Nanobody substitutions against an OB domain from the DPANN group

The most distinctive residue of this site was a glutamate, an acidic side chain sitting on a strand beside a patch of leucines and isoleucines. It belonged to the target, an OB domain-containing protein from the DPANN group.

Target sequence: MEEDVGEKQKMIRRAPAVSVRVKDIKENFGRVSFTGTIITKNPEISSIIVDDEAAKILVLINDEASFSALKEGQYVRTFGKVMGTGDEIEIIADFVQDFSKIDRELYKKVFY

Starting nanobody (VHH) sequence: EVQLVESGGGLVQAGGSLRLSCVASGIKSLSSSMAWYRQPPGNERDWVATITIISIKYADSVKGRFTVSRDNAKNTLYLQMNSLEPEDTATYYCWDYSREIWGQGTLVTVSS

The predicted pose of the binder on its target:
Amino acid sequence: MEEDVGEKQKMIRRAPAVSVRVKDIKENFGRVSFTGTIITKNPEISSIIVDDEAAKILVLINDEASFSALKEGQYVRTFGKVMGTGDEIEIIADFVQDFSKIDRELYKKVFY
Amino acid sequence: EVQLVESGGGLVQAGGSLRLSCVASGIKSLSSSMAWYRQPPGNERDWVATITIISIKYADSVKGRFTVSRDNAKNTLYLQMNSLEPEDTATYYCWDYSREIWGQGTLVTVSS
Repeated sequence: MEEDVGEKQKMIRRAPAVSVRVKDIKENFGRVSFTGTIITKNPEISSIIVDDEAAKILVLINDEASFSALKEGQYVRTFGKVMGTGDEIEIIADFVQDFSKIDRELYKKVFY
Repeated sequence: EVQLVESGGGLVQAGGSLRLSCVASGIKSLSSSMAWYRQPPGNERDWVATITIISIKYADSVKGRFTVSRDNAKNTLYLQMNSLEPEDTATYYCWDYSREIWGQGTLVTVSS
């Protein structure tokens, strides 16, 4: 039986979201998802900076409980709305998911 | 290289007003998430005000007296300071949350 019929196909069918690299996010993309490492946590504005090794982006998190649970160094998947214009693109998170135990290379092949 | 440059500082009597500006060079625009901080002589750098896409916040000590704003056409962040007190004497810095850079600072001296 095909290994791709299992989790890979189910994930593709269940996650039709626009998965993007951070460097490719543009102001009119609407809602996006992307993965990366939290390199900075800013309590003053309840934000994190996520770095996908090619670019970084600031993510604003309205939910204090969700923000409090995040840690620098954590690998995450961010879902959110693209805000701002030009070179000042930022994300307002819908949610941020711990991705530290996901096979990053397999995930990139399926969702990027 | 990217730099933030503050201006508008100077000597002012208590009760007076000043408007500080922060401009960026080496980039097309300031980030959407910016802050003003200040460092009183001999003290630590203190948060003053933050502006993001979703909020504007002020330290209690300046609320009602200071107003942060931005002019995207001029790529400039402003801090309008009214009803200045001697305790407002400090070097004022702008901070870019997305790029993680400080401005050079501008000195404000409020005489009694």

Residues are numbered sequentially along each chain, without an antibody numbering scheme. The glutamate was target Glu90, hydrogen-bonded at the start to binder Ser33. Each round tested substitutions in the working design, the best binder so far. Every structure and every gain or loss described here was a computational estimate, not a measurement.

Round 1. Ser33→Trp with Lys57→His was predicted to diminish binding sharply. Ser33, in CDR1, had packed against target Leu58 and hydrogen-bonded to Glu90 through both backbone and side chain, while Lys57, in CDR2, only grazed target Glu44. The variant had no reliable pose. Tryptophan may have been too bulky, but the pair could not establish that.

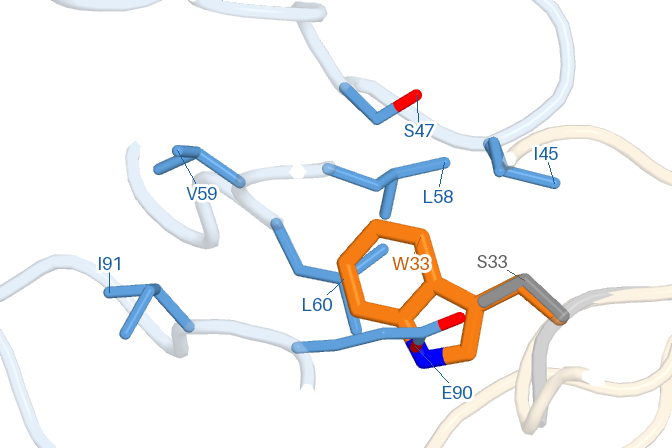
Ser33→Trp laid onto the earlier pose near target Leu58, Leu60 and Glu90, with the old side chain gray, the new one orange and target residues blue. In every panel, a dashed line is a polar contact in that particular model; a bond that most other predictions lack is treated as absent in the text.

Round 2. Lys57→His alone was also predicted to diminish binding greatly, again without a dependable pose. The lysine's faint contact with target Glu44 did not explain so large an effect. Since histidine was enough to cause it, round 1 said little about Trp33.

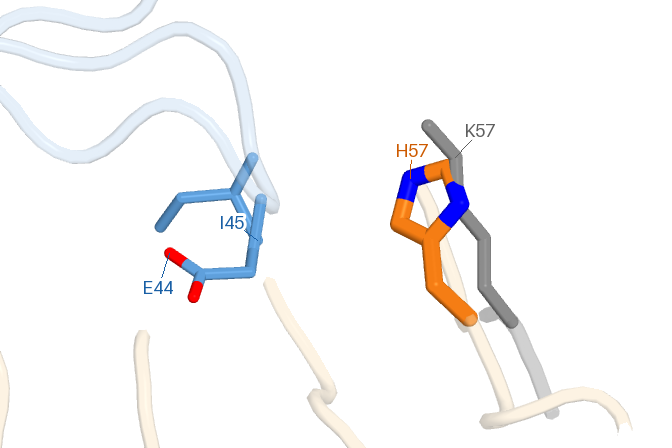
Lys57→His near target Glu44 and Ile45.

Round 3. Arg99→Lys, in CDR3, was predicted to boost binding and entered the working design. Arginine had only brushed target Lys56 and Asp87, whereas lysine formed a salt bridge with target Glu88, suggesting a better-placed positive charge. Binder Ser29 also packed against Glu88, and binder Ser98 traded its Glu90 hydrogen bond for packing on Leu58.

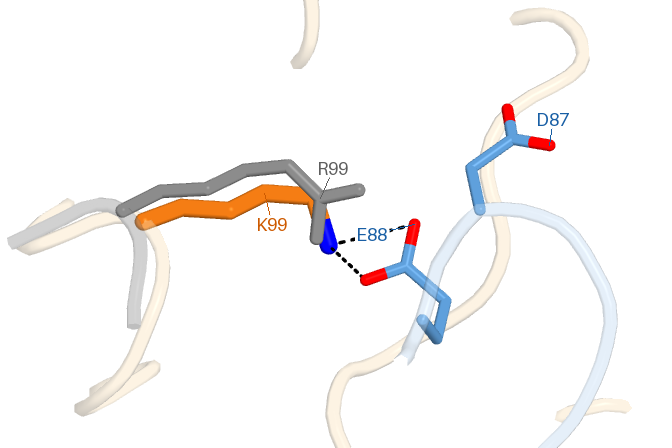
Arg99→Lys beside target Asp87 and Glu88.

Round 4. Together, Ser32→Tyr and Thr52→Asp were predicted to diminish binding. Tyr32 kept the backbone hydrogen bond to target Glu90 and added packing on Gly84 and Glu88, while framework Tyr37 and Trp47 reached target Glu44. However, Asp52 lost threonine's contact with target Ile45, and binder Ile54 left Leu60. Putting a carboxylate against hydrophobic Leu60 plausibly outweighed the gains.

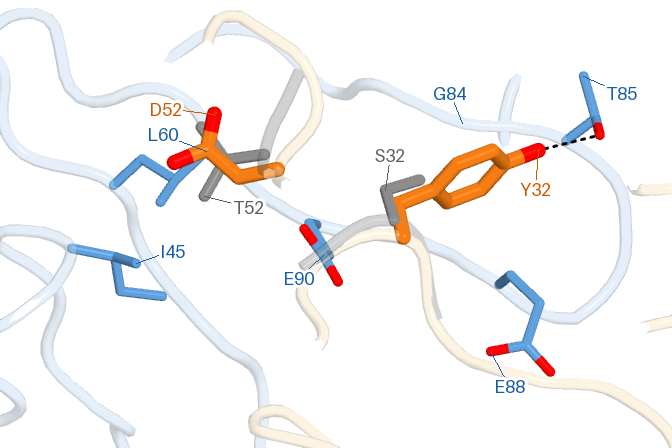
Ser32→Tyr and Thr52→Asp with target Ile45, Leu60, Gly84 and Glu88.

Round 5. Ile53→Trp plus Lys99→Tyr was predicted to diminish binding substantially. Trp53, in CDR2, extended isoleucine's packing on target Met83 to Gly84. Tyr99 packed and hydrogen-bonded with target Glu88 but, being neutral, gave up the salt bridge. Binder Ser32 also lost its backbone bond to Glu90. Either the added bulk or the missing charge could have been responsible.

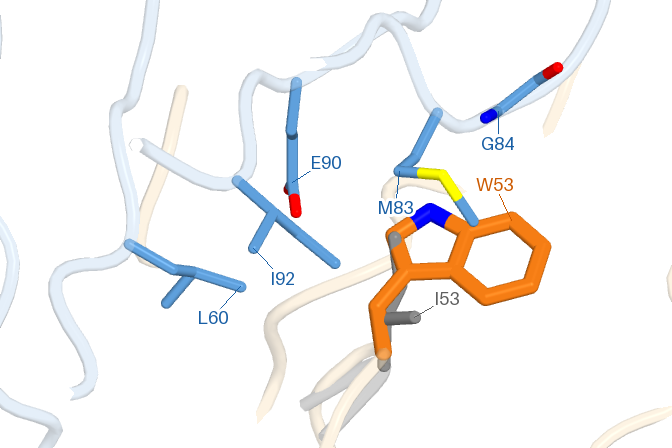
Ile53→Trp near target Met83 and Gly84.

Round 6. Combining Ser31→Phe and Ile54→Ser was predicted to diminish binding markedly. Phenylalanine could not reproduce Ser31's hydrogen bond to target Glu88, and Ser54 merely skimmed target Asn62 where isoleucine had packed on Leu60. Binder Asp96 also came close to the like-charged Glu88. Both positions lost a chemically well-matched contact, so neither could be singled out.

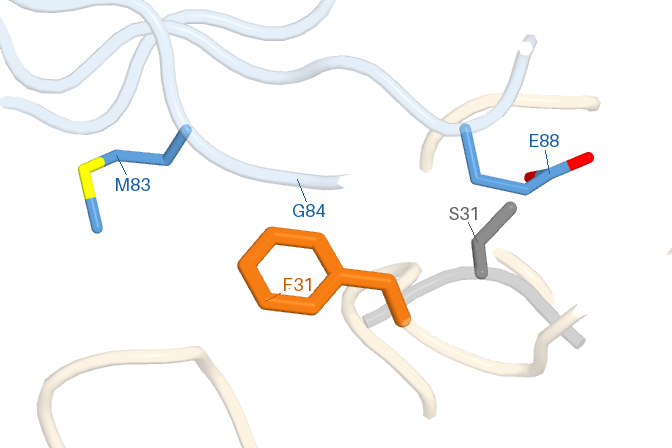
Ser31→Phe near target Met83, Gly84 and Glu88, with the old binder laid onto the new pose.

Round 7. Ser32→Tyr, this time with Ile54→Val, was predicted to boost binding, and both were kept. Besides retaining serine's backbone bond to target Glu90, Tyr32 packed on Gly84 and Glu88 and hydrogen-bonded to the backbone and side chain of Thr85, bonds absent in round 4. Val54 stayed hydrophobic, touching target Ile92 instead of Leu60. Binder Ser29 and Tyr37 gained hydrogen bonds to Glu88 and Glu44, respectively.

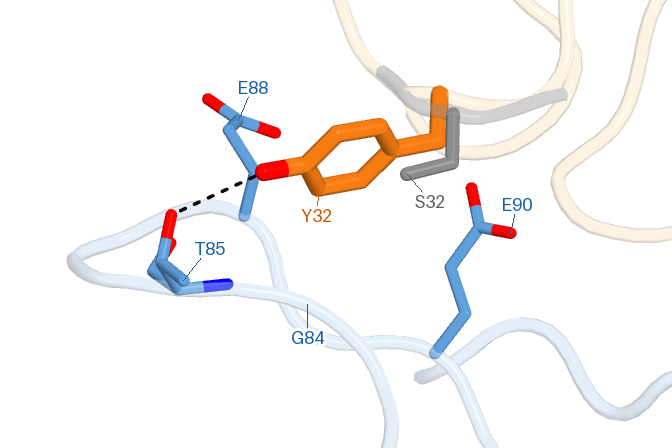
Ser32→Tyr with target Gly84, Thr85, Glu88 and Glu90.

Round 8. The CDR1 pair Lys28→Phe and Leu30→Glu was predicted to diminish binding considerably. Lys28 had formed a salt bridge with target Asp87, but phenylalanine found no stable partner. Position 30 stayed marginal to target Glu88, and the new Ser29 and Tyr37 hydrogen bonds disappeared. Making this loop more negative beside two acidic target residues was probably unfavorable.

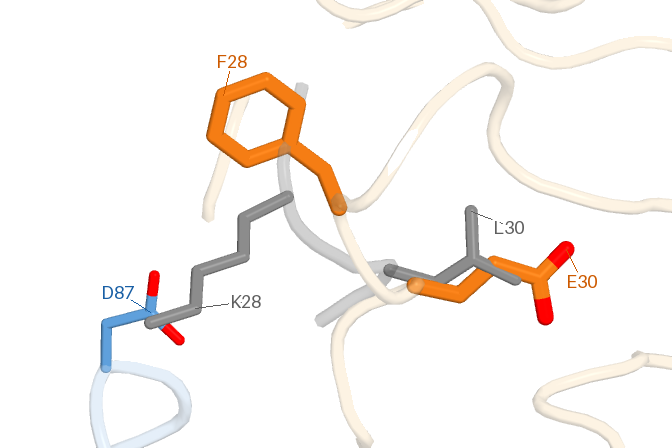
Lys28→Phe and Leu30→Glu with target Asp87.

Round 9. Thr52→Phe with Lys99→His was predicted to diminish binding severely, and no trustworthy pose emerged. Thr52 had nestled against target Ile45 and Leu60, where a phenyl ring may not have fitted. Histidine, mostly neutral, was also an unlikely replacement for lysine in the salt bridge to target Glu88.

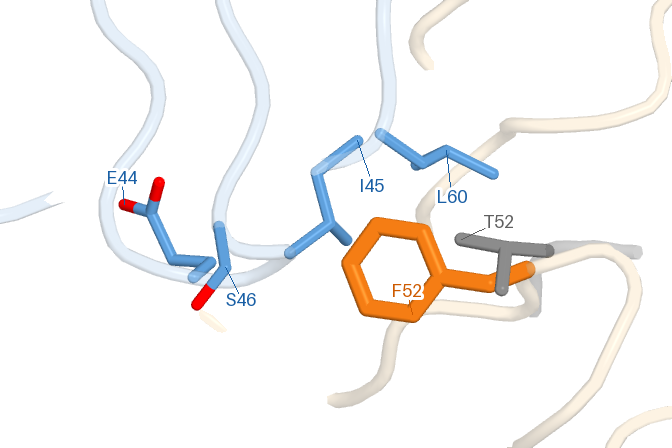
Thr52→Phe laid onto the earlier pose near target Ile45 and Leu60.

Round 10. For Ser33→Asn and Glu100→Asp, the prediction was greatly diminished binding, with the pose left uncertain. Glu100, in CDR3, had hydrogen-bonded to target Thr40, packed on Ile49 and formed a salt bridge with Lys56. Aspartate may have been too short for this, or asparagine too large for serine's place against target Leu58 and Glu90.

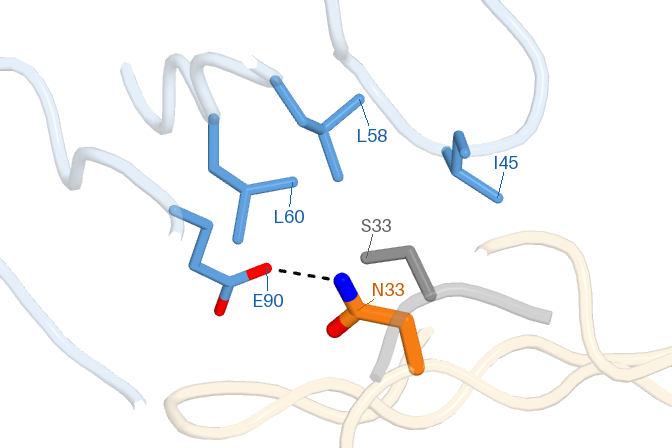
Ser33→Asn near target Leu58, Leu60 and Glu90.

Round 11. On its own, Leu30→Tyr was predicted to diminish binding steeply. Both side chains made only glancing contact with target Glu88, so the contacts offered no explanation.

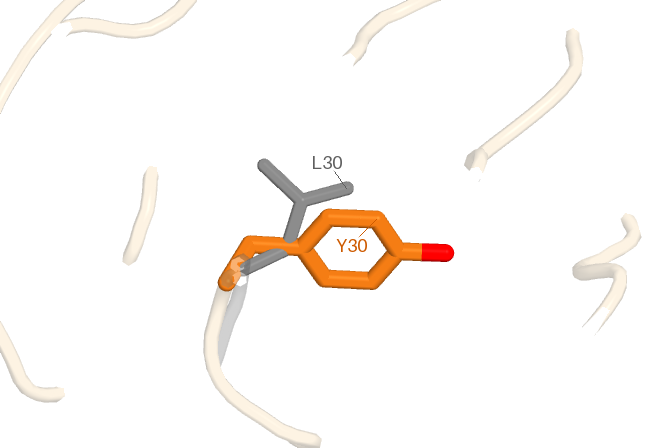
Leu30→Tyr, with no target residue close enough to be drawn.

Round 12. Tyr32→Asp was predicted to diminish binding by a wide margin. The packing on target Gly84 and Glu88 vanished, along with the hydrogen bonds to Thr85 and Glu90, and binder Ser33 lost contact with Leu58. Aspartate also sat close to Glu90, so charge repulsion probably compounded the loss of the ring.

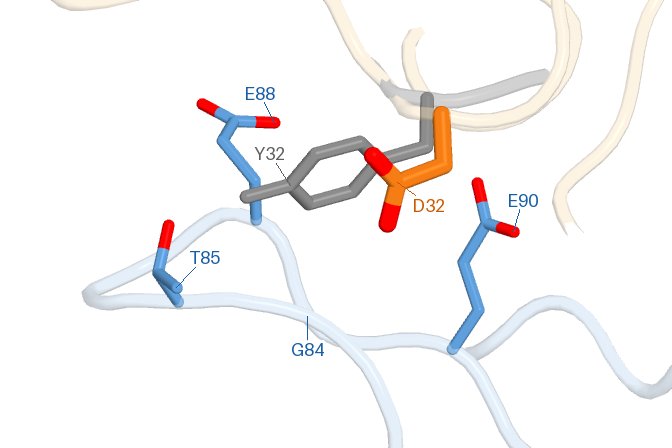
Tyr32→Asp with target Gly84, Thr85, Glu88 and Glu90.

Round 13. Tyr97→Asn, in CDR3, was predicted to diminish binding heavily. Tyrosine had packed on target Asn42 and Ile45. Asparagine hydrogen-bonded to Asn42 and Ser47 and touched Ile45 and Leu58, while binder Thr52 lost Ile45. The new polar bonds apparently could not replace an aromatic ring on this partly hydrophobic surface.

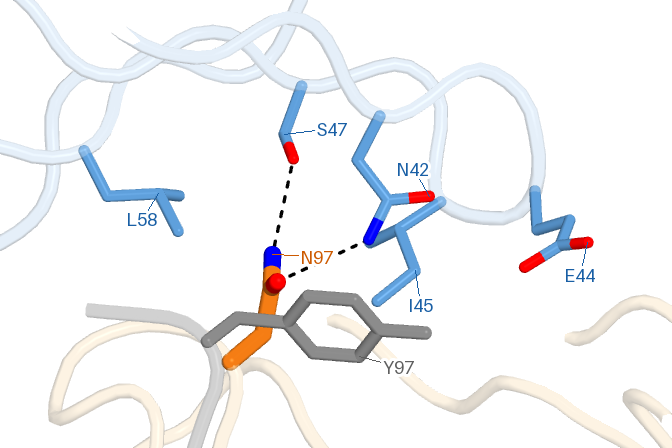
Tyr97→Asn among target Asn42, Ile45, Ser47 and Leu58.

Round 14. Leu30→Tyr paired with Thr50→Pro was predicted to boost binding, and both joined the working design. Tyr30 remained peripheral to target Glu88. Pro50, in CDR2, kept threonine's packing on target Ile45 and added Glu44, which binder Tyr97 now also packed against and hydrogen-bonded. Ser29 lost its bond to Glu88. Because Tyr30 alone had fared poorly, proline was the likely source of the gain, perhaps by fitting the target loop more closely.

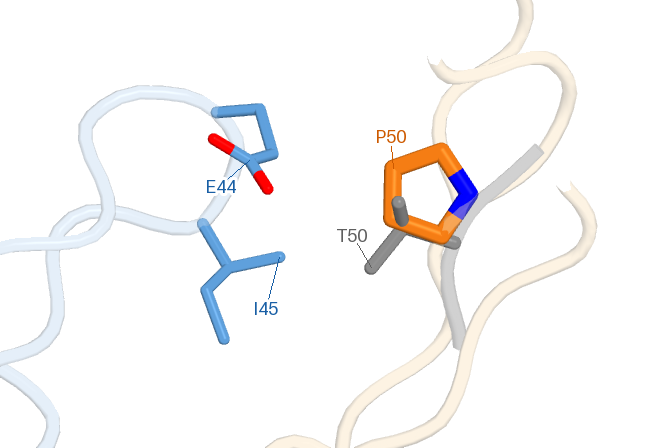
Thr50→Pro beside target Glu44 and Ile45.

Round 15. The reversion Tyr30→Leu, together with Ser98→Pro, was predicted to boost binding, and both were carried forward. Position 30 still hardly met the target. Ser98 had been hydrogen-bonding to target Glu90 again, and proline replaced that bond with packing on Leu58 and Glu90, possibly stiffening CDR3 too. Binder Lys28 lost its Asp87 salt bridge. How the two substitutions shared the gain was unresolved.

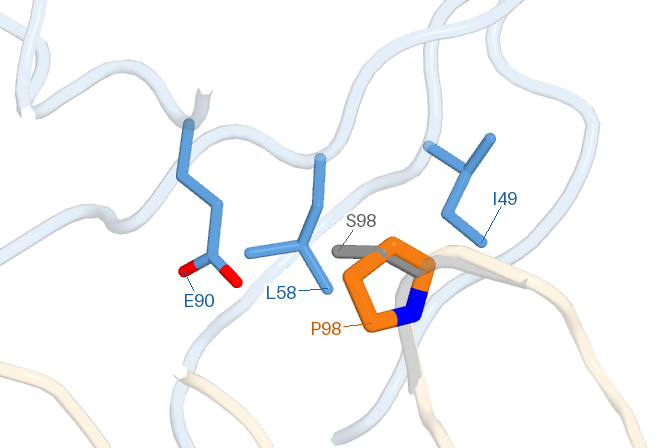
Ser98→Pro near target Ile49, Leu58 and Glu90.

Round 16. Ser33→Glu and Tyr97→Glu were jointly predicted to diminish binding drastically, leaving no credible pose. Ser33 had hydrogen-bonded to target Glu90, and Tyr97 had covered Asn42, Glu44, Ile45 and Leu58. Each new carboxylate would have faced an acidic residue amid hydrophobic ones, a probable mismatch at both positions.

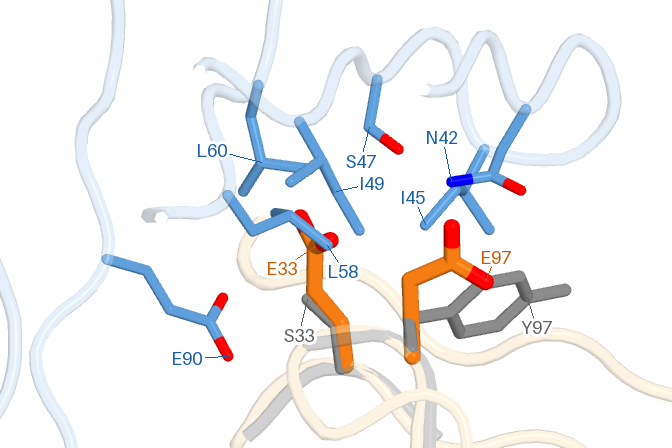
Ser33→Glu and Tyr97→Glu laid onto the earlier pose near target Asn42, Ile45, Leu58 and Glu90.

The best design came from round 15 and carried Ser32→Tyr, Thr50→Pro, Ile54→Val, Ser98→Pro and Arg99→Lys. Its interface was modelled with confidence, and it was predicted to bind far better than the starting nanobody.

Final sequence: EVQLVESGGGLVQAGGSLRLSCVASGIKSLSYSMAWYRQPPGNERDWVAPITIVSIKYADSVKGRFTVSRDNAKNTLYLQMNSLEPEDTATYYCWDYPKEIWGQGTLVTVSS

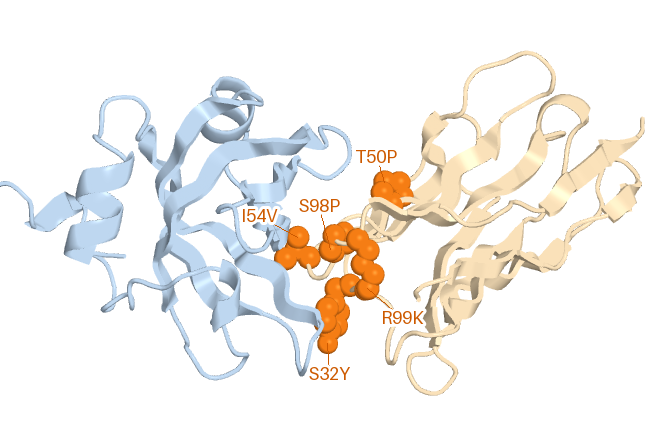
The whole final complex, with the target pale blue, the binder pale orange and side chains that differ from the start as orange spheres.

Overall, the predictions favored hydrogen-bond donors and a positive charge facing the target's Glu88 and Glu90. That meant serines at binder positions 31 and 33, lysine at 99, and tyrosine at 32, whose ring also lay against Gly84 while it bonded to Thr85. The target's Ile45, Leu58, Leu60 and Met83 were best covered by compact, uncharged Pro50, Thr52, Ile53 and Pro98, plus aromatic Tyr97. Framework Tyr37 and Trp47 met target Glu44, and binder Glu100 supplied a long acidic side chain for target Lys56.

The predictions disfavored new acidic side chains near the target's glutamates or hydrophobic patch, and the loss of either tyrosine ring at 32 or 97. Larger residues at 33, 52 and 53 appeared only in poorly faring pairs, so the case against them was less direct. Positions 30 and 57 hardly touched the target yet were sensitive to substitution, and the predictions favored leaving them as leucine and lysine.